Side-chain substitutions in a minibinder against a bacterial hydrogenase maturation protease

Target protease: MLNNVKCLVYGYGNPGRQDDGLGVELALRIENDEYLSKYVDVDYNYQLNIEDALTISEYDLVIFADAALNIDKPYELTKIQPAHTITFTTHELSAESILALCQDLYNKKPESYILAIRGYEWEMGLPMTSKAKCNLDDAYTFLTEFIENHFSRCIAGKGI

Starting binder: MTKKELLKLLAEISMAWKSMNPEEKEKVYQEFKKLYADFLAKNDVSPDFKELVDFLMENLRSR

Predicted starting complex, target first:
């Protein structure tokens, strides 16, 4: 890596359910970005699994990207900490749980965030809504700037 | 065997899961289930830890 900061964007959700594909589509967009793909690794899956704790242990910065229904903003970036308990509301591991497992199993705590992108409809076999696509565009622009600022902060803090 | 070692073993099984055929999956699952039962008999674990491992086993089996 040019700046020695290893960054992962991990998008998850079901692209077959309209706006539930927002996190995966964000990751795919980064993967196809000629500039960002040089500095940012991507991963994507239907859901998070326990083996992802090992994957993220190899990174300095981790952005989990997911669709959200119950947020007021087009997107929201939240810094997370390891969770002490695992929630099972959706029968899925949370990003906080993956970070907790990363810490417990591999003694690593990458600086981690959830990028929640507002979605509106979750019908099987229908395309992403236009409103969600707008939110994805806004989140993508924001995330690009966030990652670049993070790299600049790390370089300045380390000197030349 | 520690809690950490038990969870690491489960993570290794999860990582290899897609490459297993159904007979291999069932065999590995039942072997882990026996190991886990023995672990619970010998160790005092929190309800949260037990809930986590139970969830991970159910999740694995659904895949």
């Amino acid at each position: 890596m040019l700046n020695n900061v290893k960054c992962l964007v991990y998008g998850y959700g079901n692209p077959g359910r309209q706006d539930d594909g927002l996190g995966v589509e964000l990751a795919l967009r980064i993967e196809n970005d000629e500039y960002l793909s040089k500095y940012v690794d991507v991963d994507y899956n239907y859901q998070l699994n326990i083996e992802d704790a090992l994957t993220i242990s190899e990174y300095d910065l981790v952005i989990f990207a997911d669709a959200a229904l119950n947020i007021d903003k087009p997107y929201e970036l939240t810094k997370i900490q390891p969770a002490h308990t695992i929630t099972f509301t959706t029968h899925e591991l949370s990003a906080e749980s993956i970070l907790a497992l990363c810490q417990d199993l591999y003694n690593k705590k990458p600086e981690s965030y959830i990028l929640a992108i507002r979605g509106y409809e979750w019908e099987m076999g229908l395309p992403m809504t236009s409103k969600a696509k707008c939110n994805l565009d806004d989140a993508y622009t924001f995330l690009t700037e966030f990652i670049e600022n993070h790299f600049s902060r790390c370089i300045a803090g380390k000197g030349i | 065997m520690t809690k950490k070692e038990l969870l690491k073993l489960l993570a290794e099984i999860s990582m290899a899961w897609k490459s297993m055929n159904p007979e291999e999956k069932e065999k590995v699952y039942q072997e882990f289930k026996k190991l886990y039962a023995d672990f619970l008999a010998k160790n005092d674990v929190s309800p949260d830890f037990k809930e986590l491992v139970d969830f991970l086993m159910e999740n694995l089996r659904s895949r």

The target site combines helical residues, including Ile50, Glu51, Leu54, Leu105 and Tyr106, with loop residues such as Gln47, Asn49 and the stretch from Ile86 to Leu93. The 63-residue binder meets it mainly through helices 1 and 3. All structures and effects here come from comparing computed complexes, and none is measured. Each design is judged against the reference, the best sequence so far, initially the starting binder.

1. Glu51Ser shortens the binder's own Glu51, a helix 3 residue with no consistent target contact. The modelled interface is essentially unchanged, and the reference stays. Serine makes no lasting contact either, so there is probably little here to lose.

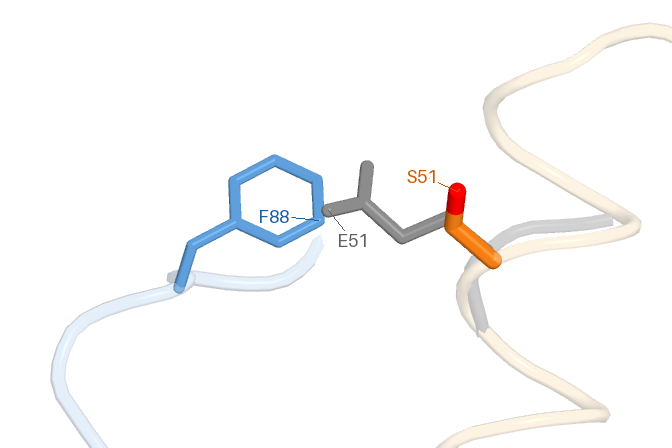
Glu51Ser near target Phe88, with the old side chain gray, the new one orange and target residues blue. Each close-up shows one of several predicted models, with close polar atoms joined by dashes; the text goes by what most predictions agree on, which may be fewer bonds.

2. Phe55Val removes a helix 3 ring that lies against target Phe88, His91, Glu92 and Leu93. Predicted affinity holds level, and phenylalanine is retained. Valine touches target Ile86 and His91, suggesting that the ring contributes less than its broad footprint implies.

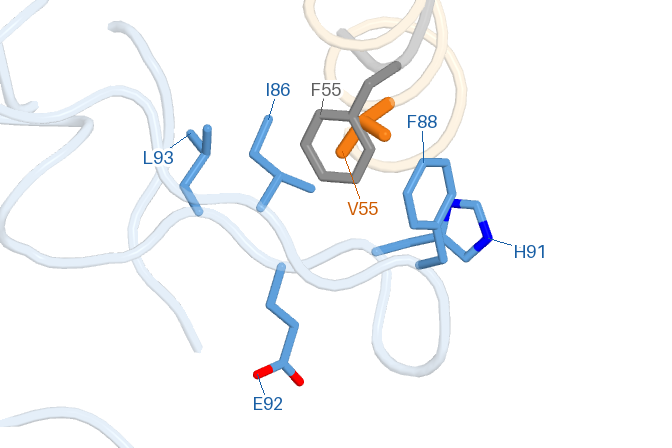
Phe55Val with target Ile86, Phe88, His91, Glu92 and Leu93.

3. Met15Phe replaces a helix 1 methionine resting on target Glu51 and Leu54. The modelled interface deteriorates. Phenylalanine keeps Glu51, which binder Ser14 now also leans against, but loses Leu54. A rigid ring probably cannot follow the surface as the flexible methionine does.

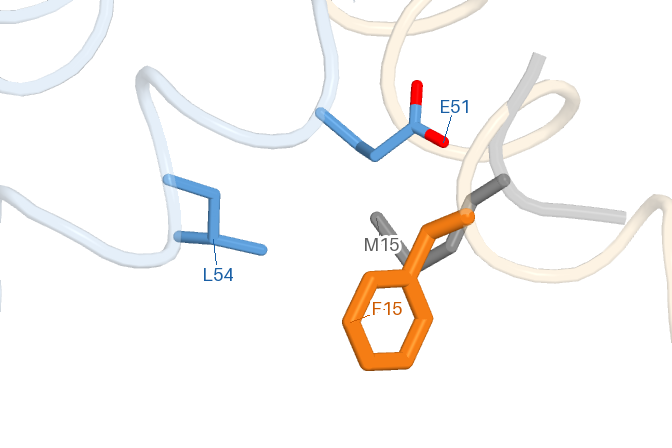
Met15Phe with target Glu51 and Leu54.

4. Leu7Arg puts a charge in helix 1, where leucine meets target Leu105. Predicted affinity is much lower. No reliable bound arrangement emerges, so there are no new contacts to interpret, though a long, charged side chain plausibly fits this nonpolar spot poorly.

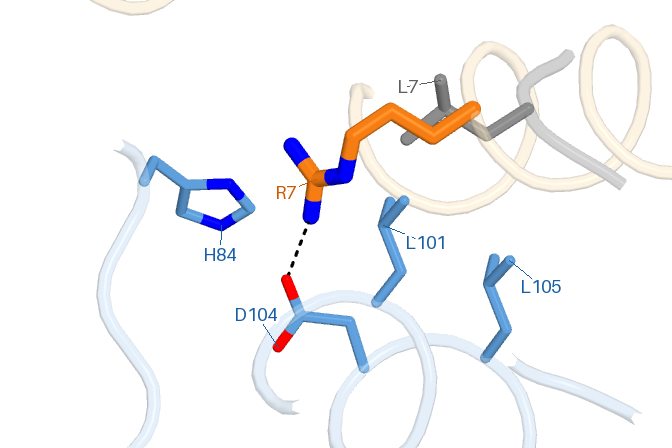
Leu7Arg with target His84, Leu101, Asp104 and Leu105.

5. Leu7Trp offers target Leu105 a large aromatic group in place of the same leucine. The modelled interface deteriorates sharply, and again the binder cannot be placed with confidence. Hydrophobic character alone seems insufficient, perhaps because space is limited.

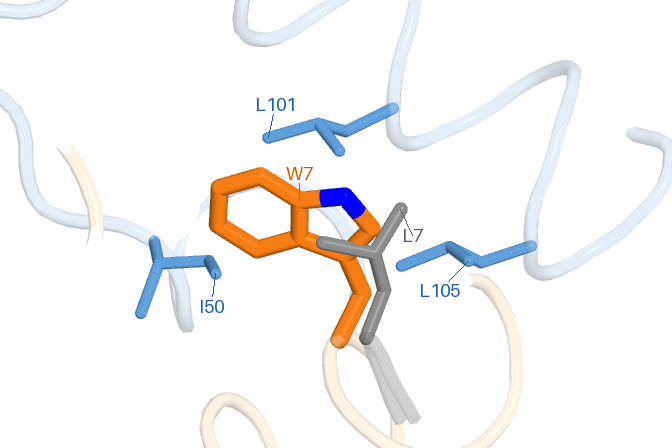
Leu7Trp with target Ile50, Leu101 and Leu105.

6. Leu56Gln introduces an amide in helix 3, where leucine contacts target Ile50 and Leu93. The modelled interface improves, and this design becomes the reference. Glutamine still lies against Ile50 and also hydrogen-bonds to its backbone, which probably explains the gain. Binder Leu7 and Leu10 now reach Ile50 too. Meanwhile, binder Ser14 trades its hydrogen bond to target Glu51 for simple packing, and binder Phe55 loses target Leu93.

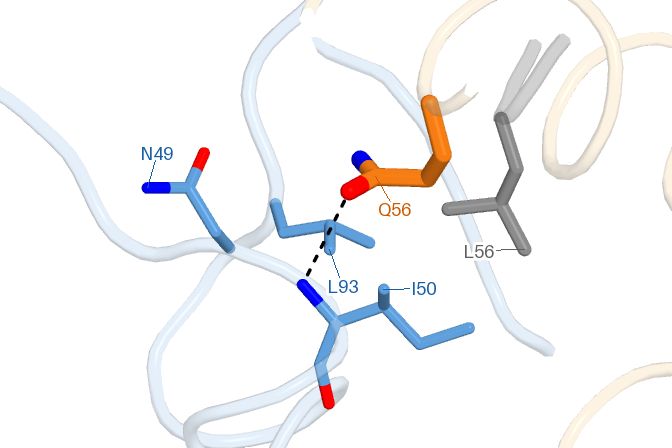
Leu56Gln with target Asn49, Ile50 and Leu93.

7. Leu10Asn makes a polar residue of the helix 1 leucine that now touches target Ile50. Predicted affinity is lower. Asparagine still reaches Ile50, but its amide is presumably a poorer partner for a hydrocarbon side chain, and it gains no hydrogen bond to the target in return.

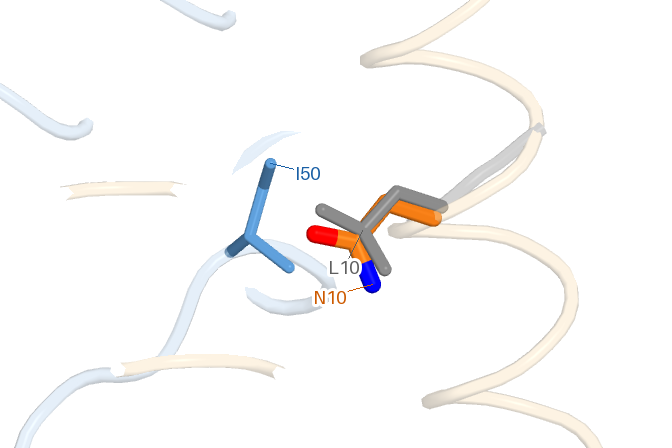
Leu10Asn with target Ile50.

8. Asn59Leu exchanges a helix 3 asparagine that, in the current reference, hydrogen-bonds to target Gln47 and Asn49. The result is a poorer modelled interface. Leucine rests against Gln47 but can form neither bond, so this polar edge seems to need a polar partner.

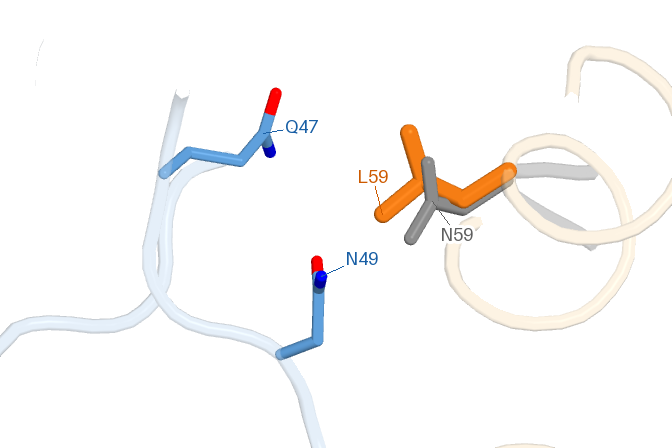
Asn59Leu with target Gln47 and Asn49.

9. Leu7Phe enlarges the helix 1 leucine, which now contacts both target Ile50 and Leu105. Predicted affinity falls steeply. Phenylalanine touches the same residues, so the contacts do not explain the loss. Taken with arginine and tryptophan, it suggests little tolerance for anything larger than leucine.

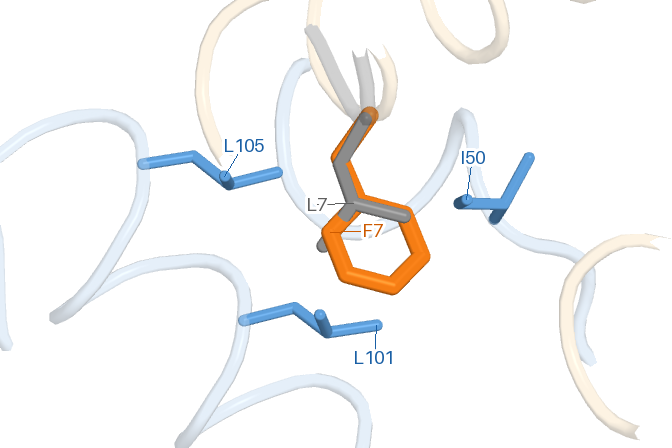
Leu7Phe with target Ile50, Leu101 and Leu105.

10. Leu52Glu places an acid in helix 3, where leucine nestles against target Ile86, Phe88 and Leu93. The modelled interface deteriorates greatly. Glutamate keeps only Phe88, while binder Leu7 loses target Ile50 and binder Gln56 loses its backbone hydrogen bond. A carboxylate in this hydrophobic patch probably unsettles the wider interface.

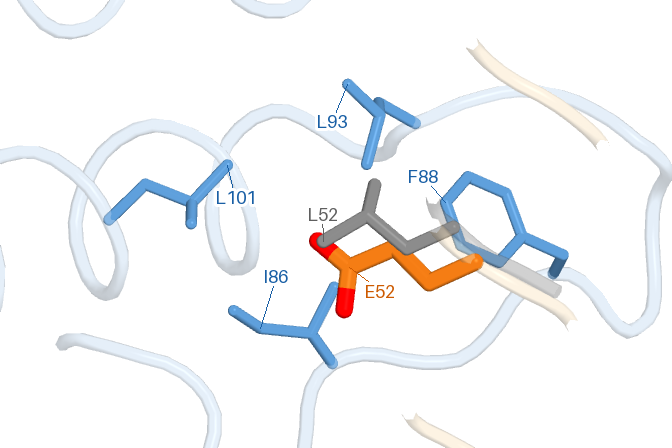
Leu52Glu with target Ile86, Phe88, Leu93 and Leu101.

11. Leu52Ile swaps that leucine, with its contacts to target Ile86, Phe88 and Leu93, for an isomer. Predicted affinity is lower, and leucine stays. Isoleucine holds Ile86 and Phe88 but misses Leu93, suggesting that shape matters here as well as hydrophobicity.

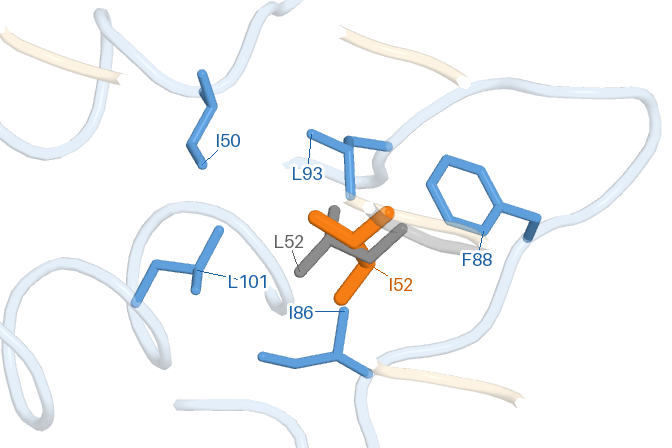
Leu52Ile with target Ile50, Ile86, Phe88, Leu93 and Leu101.

12. Ser14Gly removes a helix 1 side chain that leans against target Glu51. Predicted affinity is higher, and the new reference carries both Gln56 and Gly14. Glycine only grazes that glutamate, but binder Ala11 now contacts it. Removing the serine may let the helix settle more snugly, outweighing glycine's usual cost to helix stability.

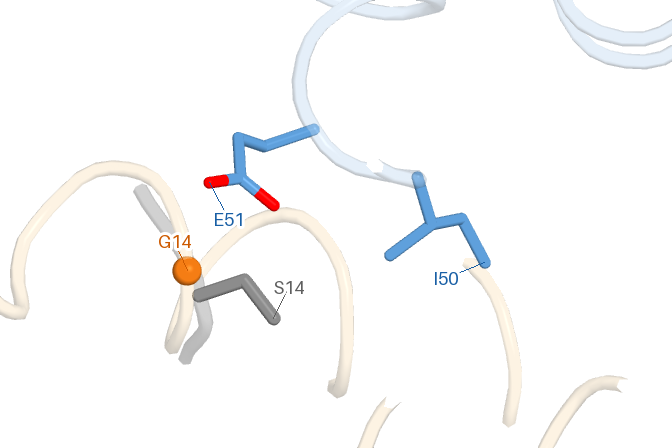
Ser14Gly with target Ile50 and Glu51.

13. Lys8Arg alters a helix 1 lysine that hydrogen-bonds to the backbone of target Leu105 and lies along Leu105 and Tyr106. The modelled interface is no better or worse, so lysine remains. Arginine reproduces these interactions, although binder Lys4 loses a hydrogen bond to the backbone of target Asp104. Either long, basic side chain appears to serve.

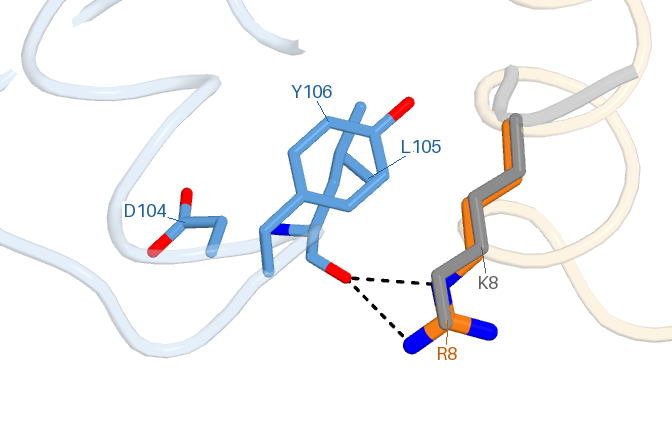
Lys8Arg with target Asp104, Leu105 and Tyr106.

14. Gln56Trp replaces the glutamine that touches target Asn49 and Ile50 and bonds to the Ile50 backbone. The modelled interface deteriorates. Tryptophan stays against Ile50 and hydrogen-bonds to target Glu51 instead, while binder Leu7 and Ala11 lose Ile50. Like the original leucine, it lacks the backbone bond, and its bulk may also push helix 1 away.

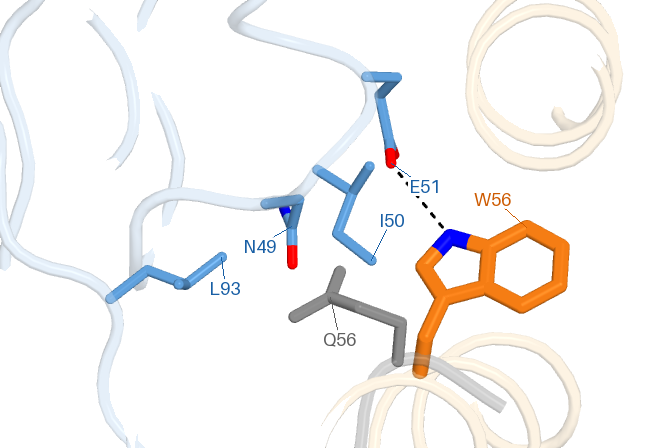
Gln56Trp with target Asn49, Ile50, Glu51 and Leu93.

15. Leu52Ile returns in the Gly14 background, where the leucine contacts target Phe88 and Leu93. Once more, predicted affinity is lower. Isoleucine reaches target Ile50, Ile86 and Phe88, but not Leu93. Both substitutions tested at this position lose Leu93, which suggests that this contact matters.

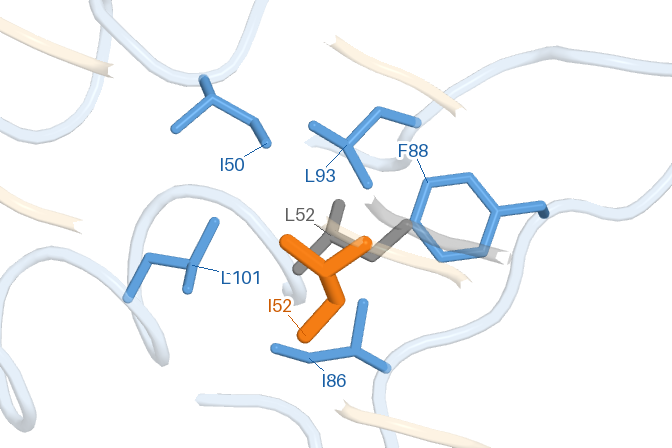
Leu52Ile in the Gly14 background, with target Ile50, Ile86, Phe88, Leu93 and Leu101.

16. Arg63Ile changes the binder's C-terminal loop residue, which forms a salt bridge with target Glu51. Predicted affinity drops. Isoleucine finds no stable contact with the target, and the missing charge pair is the likely cause.

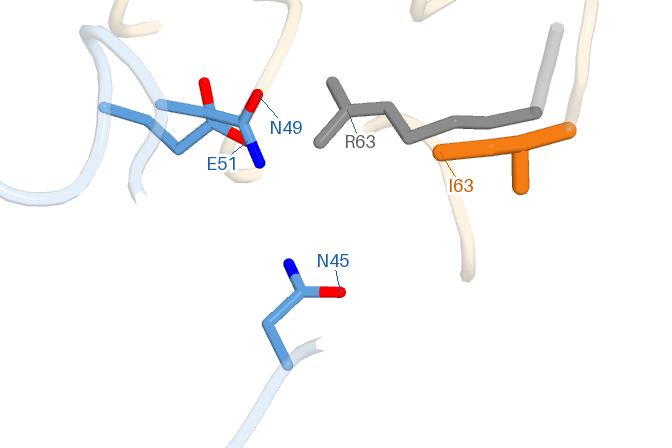
Arg63Ile with target Asn45, Asn49 and Glu51.

17. Glu51Lys reverses the charge of binder Glu51, which in this reference rests against target Phe88. The modelled interface shows no real change, and glutamate is kept. Lysine touches the same ring. Together with the serine result, this implies that charge matters little here.

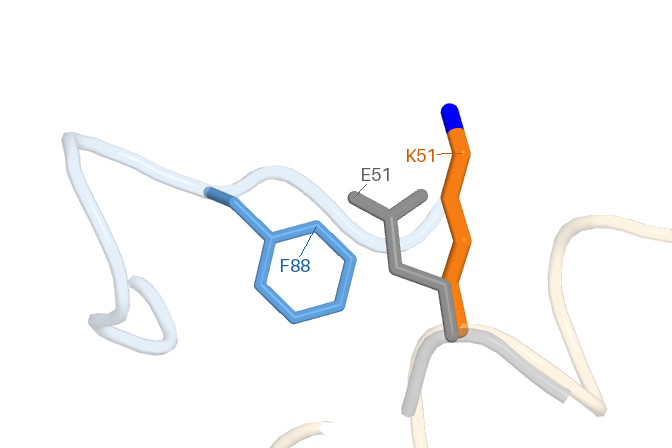
Binder Glu51Lys with target Phe88.

18. Phe55Pro puts proline into helix 3, where the phenylalanine now contacts only target His91. Predicted affinity is about the same, and the reference stands. Proline keeps His91, and binder Leu52 gains target Leu101. As with valine, the aromatic ring seems dispensable, although proline could strain a real helix.

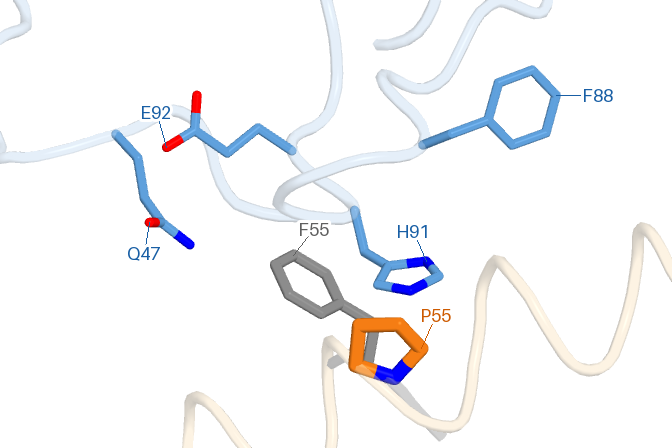
Phe55Pro with target Gln47, Phe88, His91 and Glu92.

The best design overall is Ser14Gly + Leu56Gln. Its interface is confidently modelled, and its predicted affinity is much higher than that of the starting binder.

Final binder: MTKKELLKLLAEIGMAWKSMNPEEKEKVYQEFKKLYADFLAKNDVSPDFKELVDFQMENLRSR

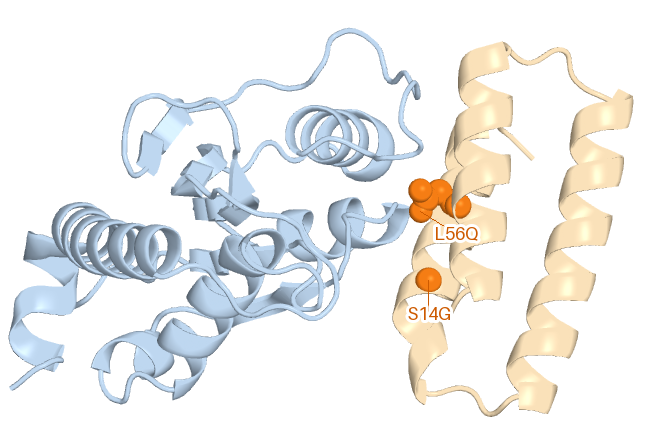
The final complex, with the target pale blue, the binder pale orange and the substituted positions as orange spheres.

The predictions favor a closely fitted hydrophobic core. On the binder, that means Leu7 against target Ile50 and Leu105, Leu10 against Ile50, Leu52 against Phe88 and Leu93, and a flexible Met15 reaching Leu54. Around this core they favor specific polar partners: Gln56 for the target's Ile50 backbone, Asn59 for its Gln47 and Asn49, Arg63 for its Glu51, and lysine or arginine at position 8 for its Leu105 backbone. Glycine is preferred to serine at binder position 14, beside target Glu51, while binder positions 51 and 55 tolerate quite different side chains.

The models argue most strongly against larger residues at binder position 7 and an acid at 52. They also disfavor isoleucine at 52, asparagine at 10, aromatic bulk at 15 or 56, and nonpolar replacements that give up the hydrogen bonds at 59 or the salt bridge at 63.